# Side-chain substitutions in a minibinder against a Streptomyces STAS domain-containing protein

The site on this STAS domain-containing protein from Streptomyces posed a problem of mixed chemistry. Its largely helical surface set leucines, valines, alanines and a tyrosine among acidic and basic residues. A binder had to cover the nonpolar patches without leaving nearby charges or backbone groups short of partners. All structures and binding effects described here were computed, and would need to be confirmed by experiment.

Target sequence: MTTSTSPGQQLPLAISADDERVIVTFHGVLYSSMALALEEQLQDPRLSGSREWLFDMGAVERIDLVCAYALLRVAGAAAAPSVRVTHANRRVERTLHHAGLHAVATFDA

Starting binder sequence: SKREREITALFYRLYLEAIRAKAEAAERGEDDEETNEEIDEEYLRKASPVRDEMLELQKERRAQ

A model of the two together, with the target as the first chain:
């Protein structure tokens, strides 16, 4: 059975929003080659229209440093939102810290 | 602002440099952990001052 979705989906993430916040759920590996597409896709109006952003990293095995910088730029460009990162494994959290994401986001366990 | 646009252009250039470096290493058969770490370390060195300037500009804007 072939799937009806494209295997070349832009990024391994899903955006879900409610009245109070937007959740961006990542999975797998975020490779350096994804950095520009990541910035483009996270311009989604569901993010700009929300006061709280949650980056759920629970299904992420690894993130390349370049993608961590892309997340920093997206989170830092937002004028007002509260940004949280949750469930990042130790390797992922270390890479996000190297990029400086803790300057613009709160890390939950 | 004009400086914020310049910073964005610098980041995009640095993204492309890192992406190209990893693609070139893979073409040489050097797509191993040591080589990827070296490329990431080089990227960190180049990107850190641009990131720090971006963060300082954001702080200045908030203080106004």
């Amino acid at each position: 059975m072939t799937t009806s979705t494209s295997p070349g989906q832009q990024l391994p993430l899903a955006i879900s929003a409610d009245d109070e916040r937007v959740i961006v759920t990542f999975h797998g590996v975020l490779y350096s080659s994804m950095a520009l597409a990541l910035e483009e896709q996270l311009q989604d109006p569901r993010l700009s229209g929300s006061r709280e952003w949650l980056f759920d990293m629970g299904a992420v095995e690894r993130i390349d440093l370049v993608c961590a910088y892309a997340l920093l730029r997206v989170a830092g460009a937002a004028a007002a939102p509260s940004v949280r990162v949750t469930h990042a494994n130790r390797r992922v959290e270390r890479t996000l810290h190297h990029a400086g994401l803790h300057a613009v986001a709160t890390f939950d366990a | 602002s004009k400086r914020e646009r310049e910073i964005t252009a610098l980041f995009y250039r640095l993204y492309l440099e890192a992406i190209r470096a990893k693609a070139e290493a893979a073409e040489r058969g050097e797509d191993d952990e040591e080589t990827n770490e070296e490329i990431d370390e080089e990227y960190l060195r180049k990107a850190s001052p641009v990131r720090d300037e971006m963060l300082e500009l954001q702080k200045e804007r908030r203080a106004q």

The 64-residue minibinder met the target with two helices. Each mutant carried a pair of binder mutations and was compared with the best design so far, initially the starting sequence.

## 1. Phe11Ile + Ala47Val

With Phe11Ile + Ala47Val, predicted binding worsened sharply. Phe11 in helix 1 had packed against target Tyr69 and Arg73, and Ala47 in helix 2 against the same tyrosine. The mutant could not be placed reliably, leaving its contacts unknown. Both new residues were β-branched, which may have strained the helices flanking that ring.

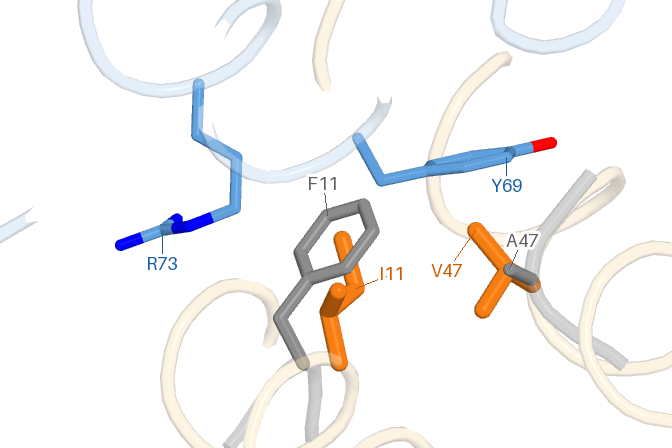
Phe11Ile + Ala47Val overlaid on the earlier pose near target Tyr69 and Arg73, with old side chains gray, new ones orange and target residues blue. The close-ups each come from a single predicted structure, whose polar contacts are dashed; the text follows the consensus of the predictions, so the two can differ.

## 2. Tyr12Met + Leu44Ile

The binder bearing Tyr12Met + Leu44Ile was predicted to engage the target far less tightly than the best design so far. Tyr12 had touched target Leu36 and hydrogen-bonded to Glu39, while Leu44 had lain against target Leu65 and Tyr69. No dependable pose emerged. Losing the ring or moving the leucine's branch point could have spoiled the fit.

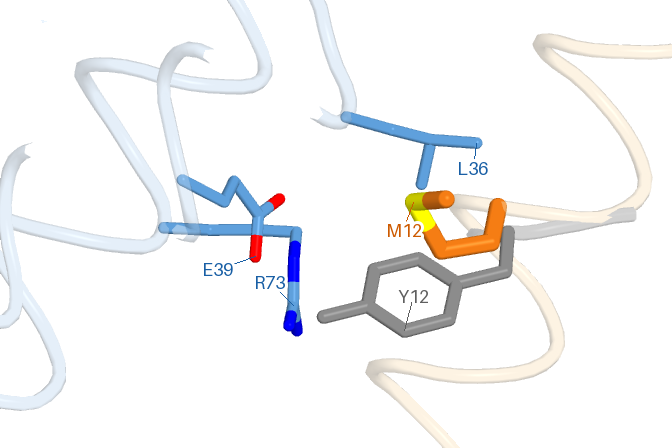
Tyr12Met superposed on the earlier pose beside target Leu36, Glu39 and Arg73.

## 3. Phe11Gln + Ala47Arg

With Phe11Gln + Ala47Arg, the binder was expected to grip the target much worse. Its placement became uncertain. Both original residues had offered nonpolar surface to target Tyr69, so polar replacements may have been costly to bury. The added positive charge might also have been unwelcome near target Arg73.

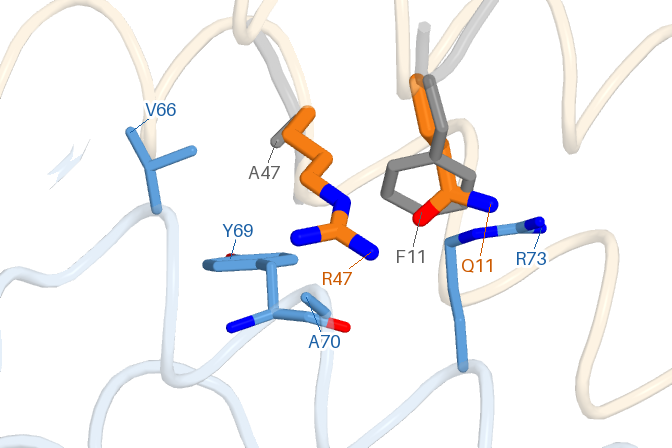
Phe11Gln + Ala47Arg laid onto the earlier pose with target Val66, Tyr69, Ala70 and Arg73.

## 4. Ile19Tyr + Lys22Tyr

With Ile19Tyr + Lys22Tyr, the binder's predicted standing fell far below the best design so far. In helix 1, Ile19 had packed on target Ser32 and Ser33, and Lys22 had hydrogen-bonded to Ser32 and formed a salt bridge with target Asp64. No credible complex was obtained. Tyrosine could not preserve that charge pair, and the rings may have crowded the serines.

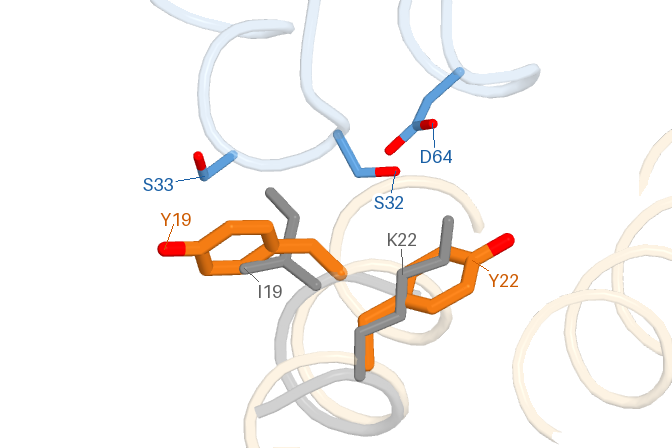
Ile19Tyr + Lys22Tyr overlaid on the earlier pose near target Ser32, Ser33 and Asp64.

## 5. Tyr12Glu + Tyr15Arg

Tyr12Glu + Tyr15Arg rendered the binder far less potent in predicted binding. Tyr15 in helix 1 had spanned target Ala35, Leu36, Val66 and Ala70, hydrogen-bonding to Glu39 and the Ala70 backbone. The mutant lacked a trustworthy pose. Arginine was plausibly a poor cover for this nonpolar patch, and Glu12 put an acid where tyrosine had bonded to target Glu39.

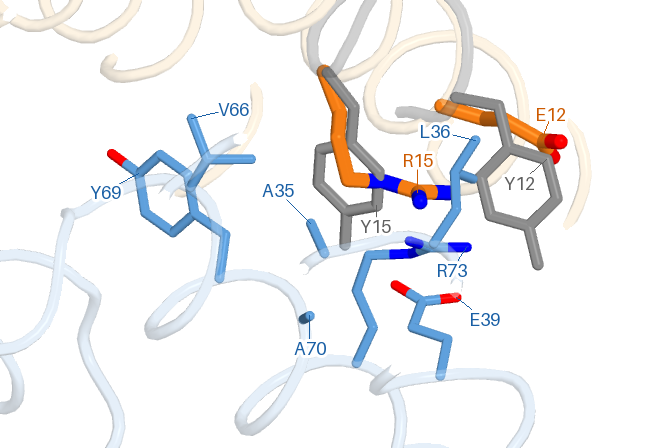
Tyr12Glu + Tyr15Arg amid target Ala35, Leu36, Glu39, Val66, Tyr69, Ala70 and Arg73.

## 6. Leu16Val + Arg51Asn

Between the best design so far and the Leu16Val + Arg51Asn mutant, the former was by far the better predicted binder. Leu16 had only grazed target Leu36. Arg51 in helix 2 had packed on target Tyr69 and Leu72 and hydrogen-bonded to Tyr69 and the backbone of His98 and Ala99. Asparagine was probably too short for that network, although the mutant's position was unresolved.

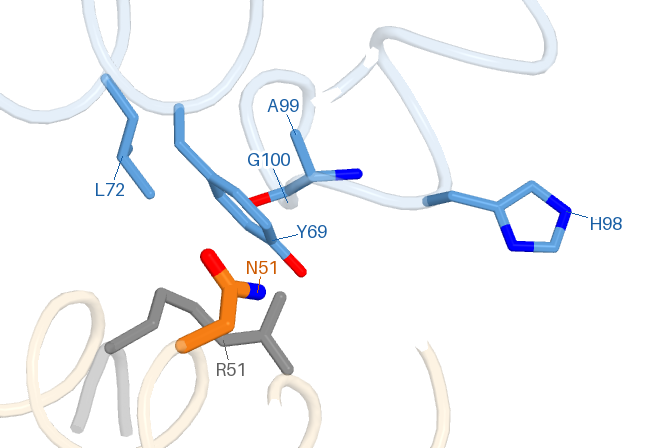
Arg51Asn with target Tyr69, Leu72, His98, Ala99 and Gly100.

## 7. Tyr15Gln + Ile19Leu

Under Tyr15Gln + Ile19Leu, computed binding deteriorated greatly. No convincing arrangement was found. Glutamine could in principle bond to target Glu39, but lacked the broad face that Tyr15 had laid over Leu36 and Val66. That seemed the larger disturbance, though reshaping Ile19 beside the target's serines could have contributed.

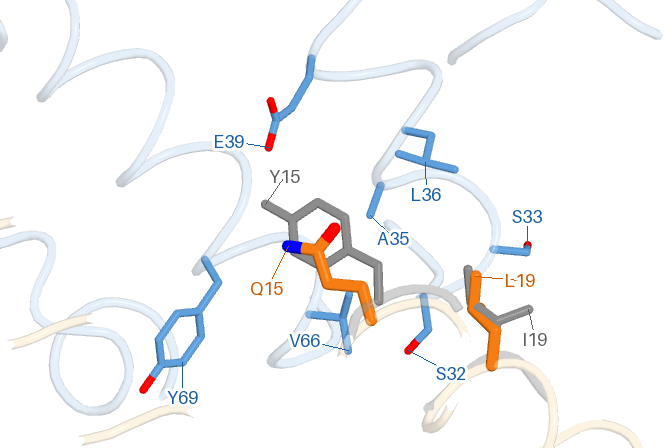
Tyr15Gln + Ile19Leu superposed on the earlier pose among target Ser32, Ser33, Ala35, Leu36, Glu39, Val66 and Tyr69.

## 8. Ala47Leu + Gln58Arg

The binder bearing Ala47Leu + Gln58Arg was predicted to engage the target more tightly than the best design so far. Leu47 kept the contact with target Tyr69, now with a larger nonpolar side chain. Arg58, late in helix 2, retained glutamine's hydrogen bond to the target Gly76 backbone and also reached Val104. Binder Leu44 gained target His98, while binder Tyr43 lost its packing on Leu65, Val66 and Tyr69. Either substitution could have supplied the benefit, and both were carried forward.

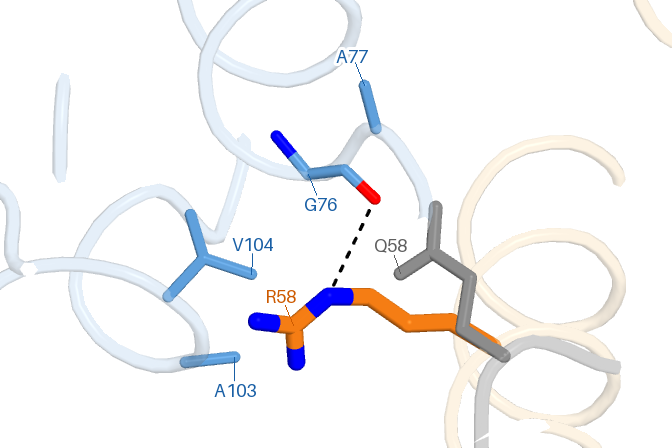
Gln58Arg beside target Gly76, Ala77, Ala103 and Val104.

## 9. Tyr12Trp + Arg61Val

With Tyr12Trp + Arg61Val, the modelled grip on the target was much worse. Tyr12 had contacted target Leu36 and Glu39, and Arg61, near the binder's C terminus, had rested on target Ala78. The mutant could not be positioned with confidence. The indole may have been too bulky, or valine too short to reach the target's loop.

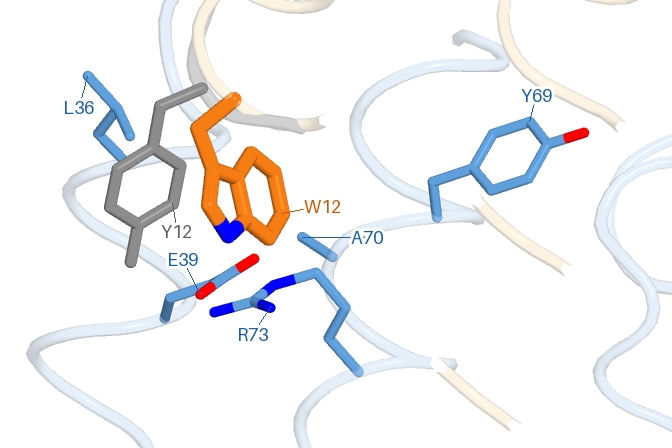
Tyr12Trp laid onto the earlier pose near target Leu36, Glu39, Tyr69, Ala70 and Arg73.

## 10. Leu47Met + Arg62Ile

With Leu47Met + Arg62Ile, the binder was expected to rank below the best design so far. Met47 still packed on target Tyr69. Ile62 lost arginine's faint touch on target Ala78, while binder Arg61 gained a hydrogen bond to the Gly76 backbone. These contacts did not clearly explain the decline, though methionine's flexibility may have carried a cost.

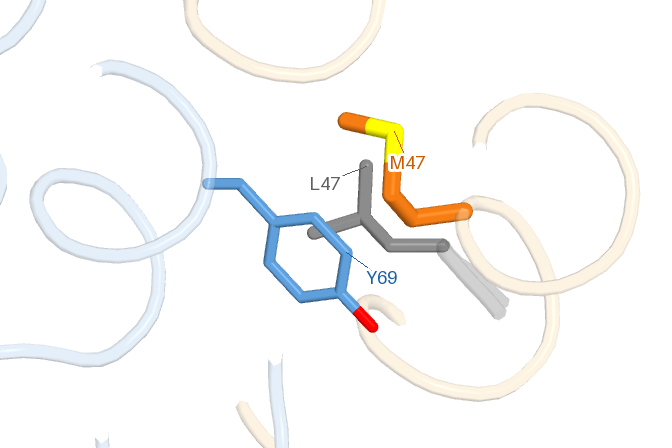
Leu47Met against target Tyr69.

## 11. Tyr43Ala + Leu55Ala

Tyr43Ala + Leu55Ala left the binder far less potent in computed binding. In helix 2, Tyr43 had by then only brushed target Leu65, and Leu55 had packed on target Ala103. No reliable pose remained. The loss exceeded what those modest contacts suggested, so the large side chains may also have supported the binder's own fold.

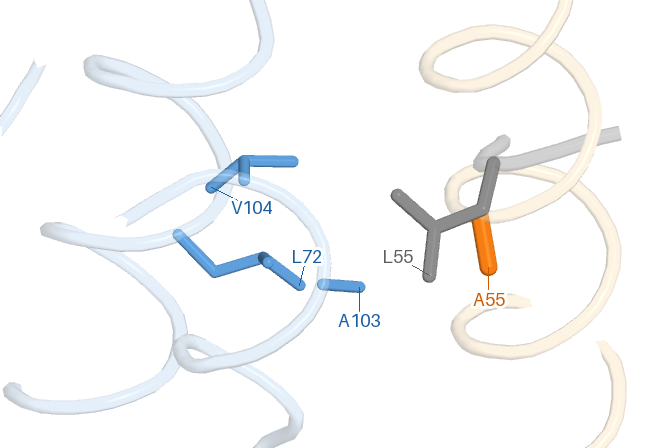
Leu55Ala overlaid on the earlier pose near target Leu72, Ala103 and Val104.

## 12. Tyr12Phe + Glu42Ile

Between the best design so far and the Tyr12Phe + Glu42Ile mutant, the better predicted binder was the mutant. Phe12 gave up tyrosine's contacts with target Leu36 and Glu39 and packed on target Arg73, whose long, cationic side chain can suit an aromatic ring. Position 42 in helix 2 made no persistent target contact before or after, so any contribution was presumably indirect. Both mutations were retained, with their shares unresolved.

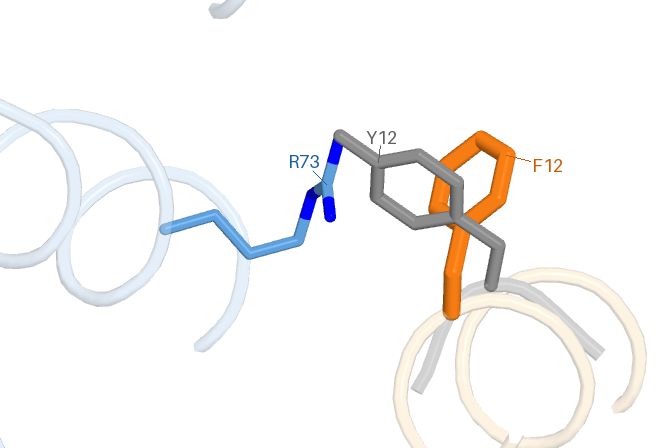
Tyr12Phe beside target Arg73, with the old binder laid onto the new pose.

## 13. Asp40Tyr + Leu47Gln

With Asp40Tyr + Leu47Gln, predicted binding worsened severely. Asp40 in helix 2 had packed on target Leu65, close to the like charge of target Asp64. Despite removal of that repulsion, the mutant found no well-defined pose. Tyrosine may have been too large there, or glutamine too polar to replace leucine against target Tyr69.

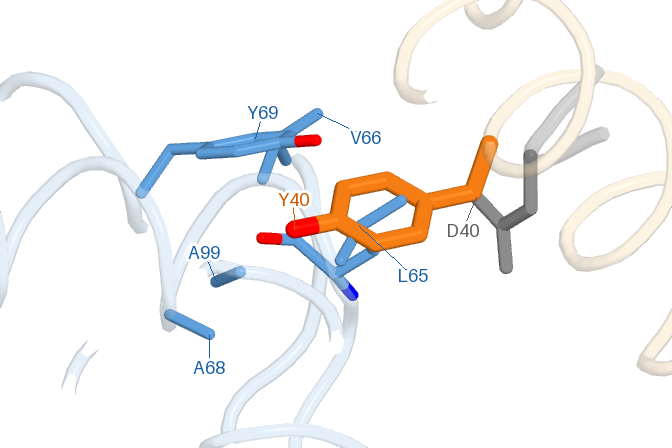
Asp40Tyr superposed on the earlier pose with target Leu65, Val66, Ala68, Tyr69 and Ala99.

## 14. Tyr15Met + Leu55Phe

The binder bearing Tyr15Met + Leu55Phe was modelled as engaging the target less tightly than the best design so far. Met15 kept tyrosine's packing on target Tyr69, Ala70 and Arg73, but lost Leu36 and the Glu39 hydrogen bond. Phe55 packed on target Leu72, Gly76, Ala103 and Val104, where leucine had made only glancing contact. Binder Phe12 picked up target Leu36, and binder Asn36 lost its hydrogen bond to target Asp64. The added packing apparently did not offset these losses.

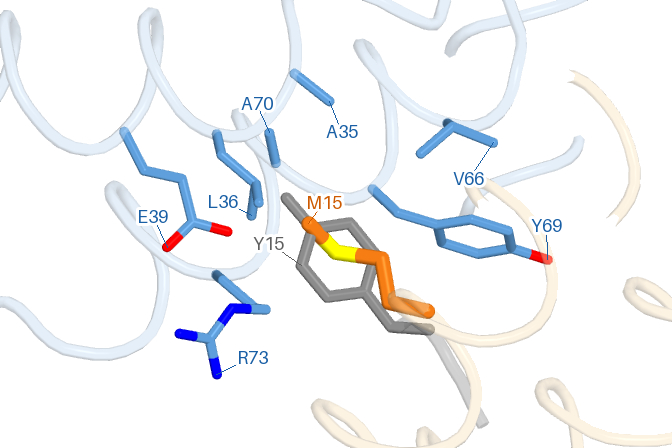
Tyr15Met among target Ala35, Leu36, Glu39, Val66, Tyr69, Ala70 and Arg73.

## 15. Leu16Ala + Arg58Leu

With Leu16Ala + Arg58Leu, the binder was predicted to grip the target far worse. Leu16 had come to pack on target Leu36, and Arg58 had hydrogen-bonded to the target Gly76 backbone. The mutant's binding mode was indeterminate. Alanine offered less nonpolar surface and leucine no side-chain hydrogen-bond donor, so either helix could have lost a hold.

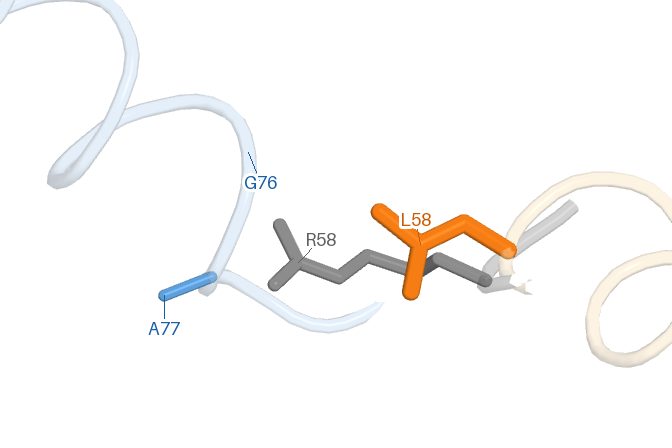
Arg58Leu laid onto the earlier pose beside target Gly76 and Ala77.

## 16. Tyr15Asn + Leu16Ile

With Tyr15Asn + Leu16Ile, the binder's expected rank lay far below the best design so far. Both original residues had packed on target Leu36, and Tyr15 had also reached Glu39, Tyr69, Ala70 and Arg73. No pose could be assigned with assurance. Small, polar asparagine probably could not span this surface, and both replacements favor helices less than leucine does.

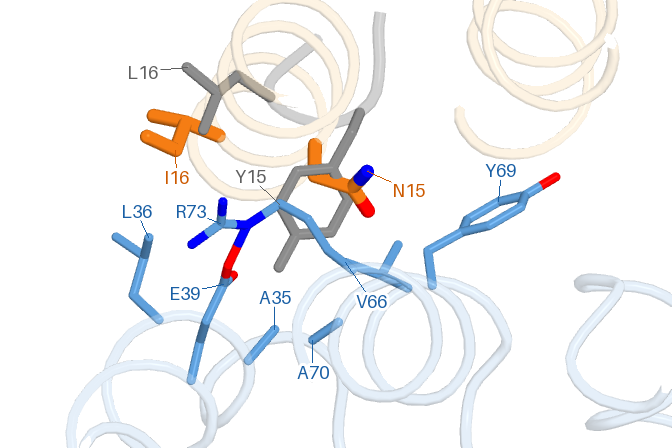
Tyr15Asn + Leu16Ile with target Ala35, Leu36, Glu39, Val66, Tyr69, Ala70 and Arg73.

## 17. Phe12Tyr + Asn36Asp

Phe12Tyr + Asn36Asp rendered the binder neither appreciably more nor less potent in predicted binding. Tyr12 packed on target Arg73 as phenylalanine had, without recovering its earlier bond to Glu39. Binder Asp36, in helix 2, traded a hydrogen bond to target Asp64 for a like-charge approach. Unless the effects cancelled, both changes were tolerated, suggesting that the ring at position 12 mattered more than its hydroxyl. Neither was carried forward.

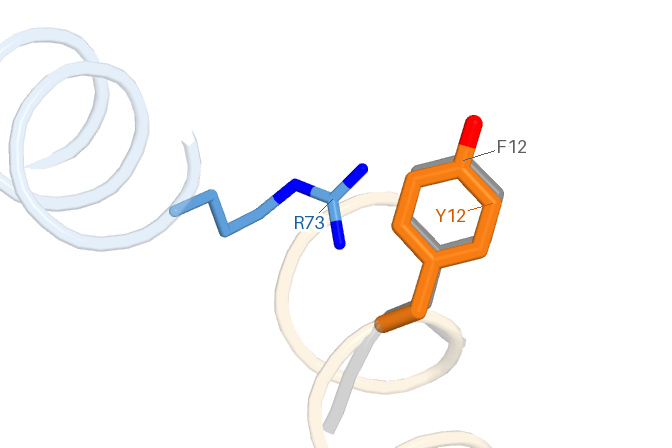
Phe12Tyr against target Arg73.

## What the predictions favored

The best design overall was mutant 12, which differed from the start by Tyr12Phe + Glu42Ile + Ala47Leu + Gln58Arg. It had a confidently modelled interface and was predicted to bind far better than the starting design.

Final binder sequence: SKREREITALFFRLYLEAIRAKAEAAERGEDDEETNEEIDEIYLRKLSPVRDEMLELRKERRAQ

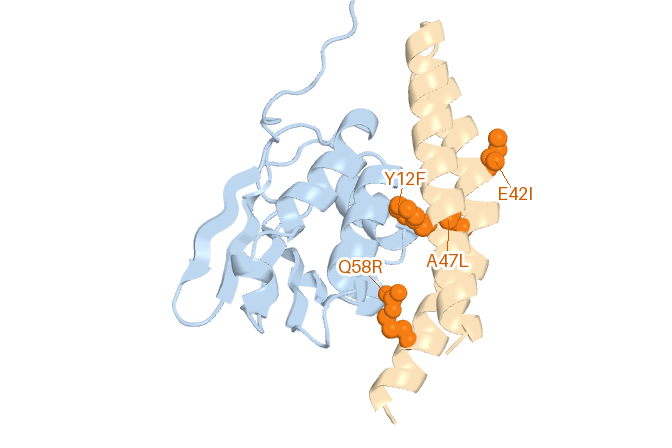
The final complex, with the target pale blue, the binder pale orange and side chains differing from the start shown as orange spheres.

Because mutations always came in pairs, individual preferences remained inferences. On helix 1, the predictions favored Phe11 against target Tyr69 and Arg73, phenylalanine or tyrosine at position 12, and Tyr15 to combine broad packing with a hydrogen bond to target Glu39. Aliphatic Leu16 and Ile19 covered target Leu36, and cationic Lys22 paired with target Asp64.

On helix 2, they favored Leu44 against target Leu65 and His98, and Leu47 against Tyr69. Long hydrogen-bond donors suited the target's exposed backbone: Arg51 at His98 and Ala99, Arg58 at Gly76, and Arg62, which in the final model bonded to Gly76, Ala77 and Ala78.

The predictions argued for avoiding polar or β-branched residues at binder positions 11 and 47, replacement of Tyr15, shortening of Arg51, and loss of the donors at 58 and 62. They also disfavored tyrosines together at 19 and 22, and alanines together at 43 and 55.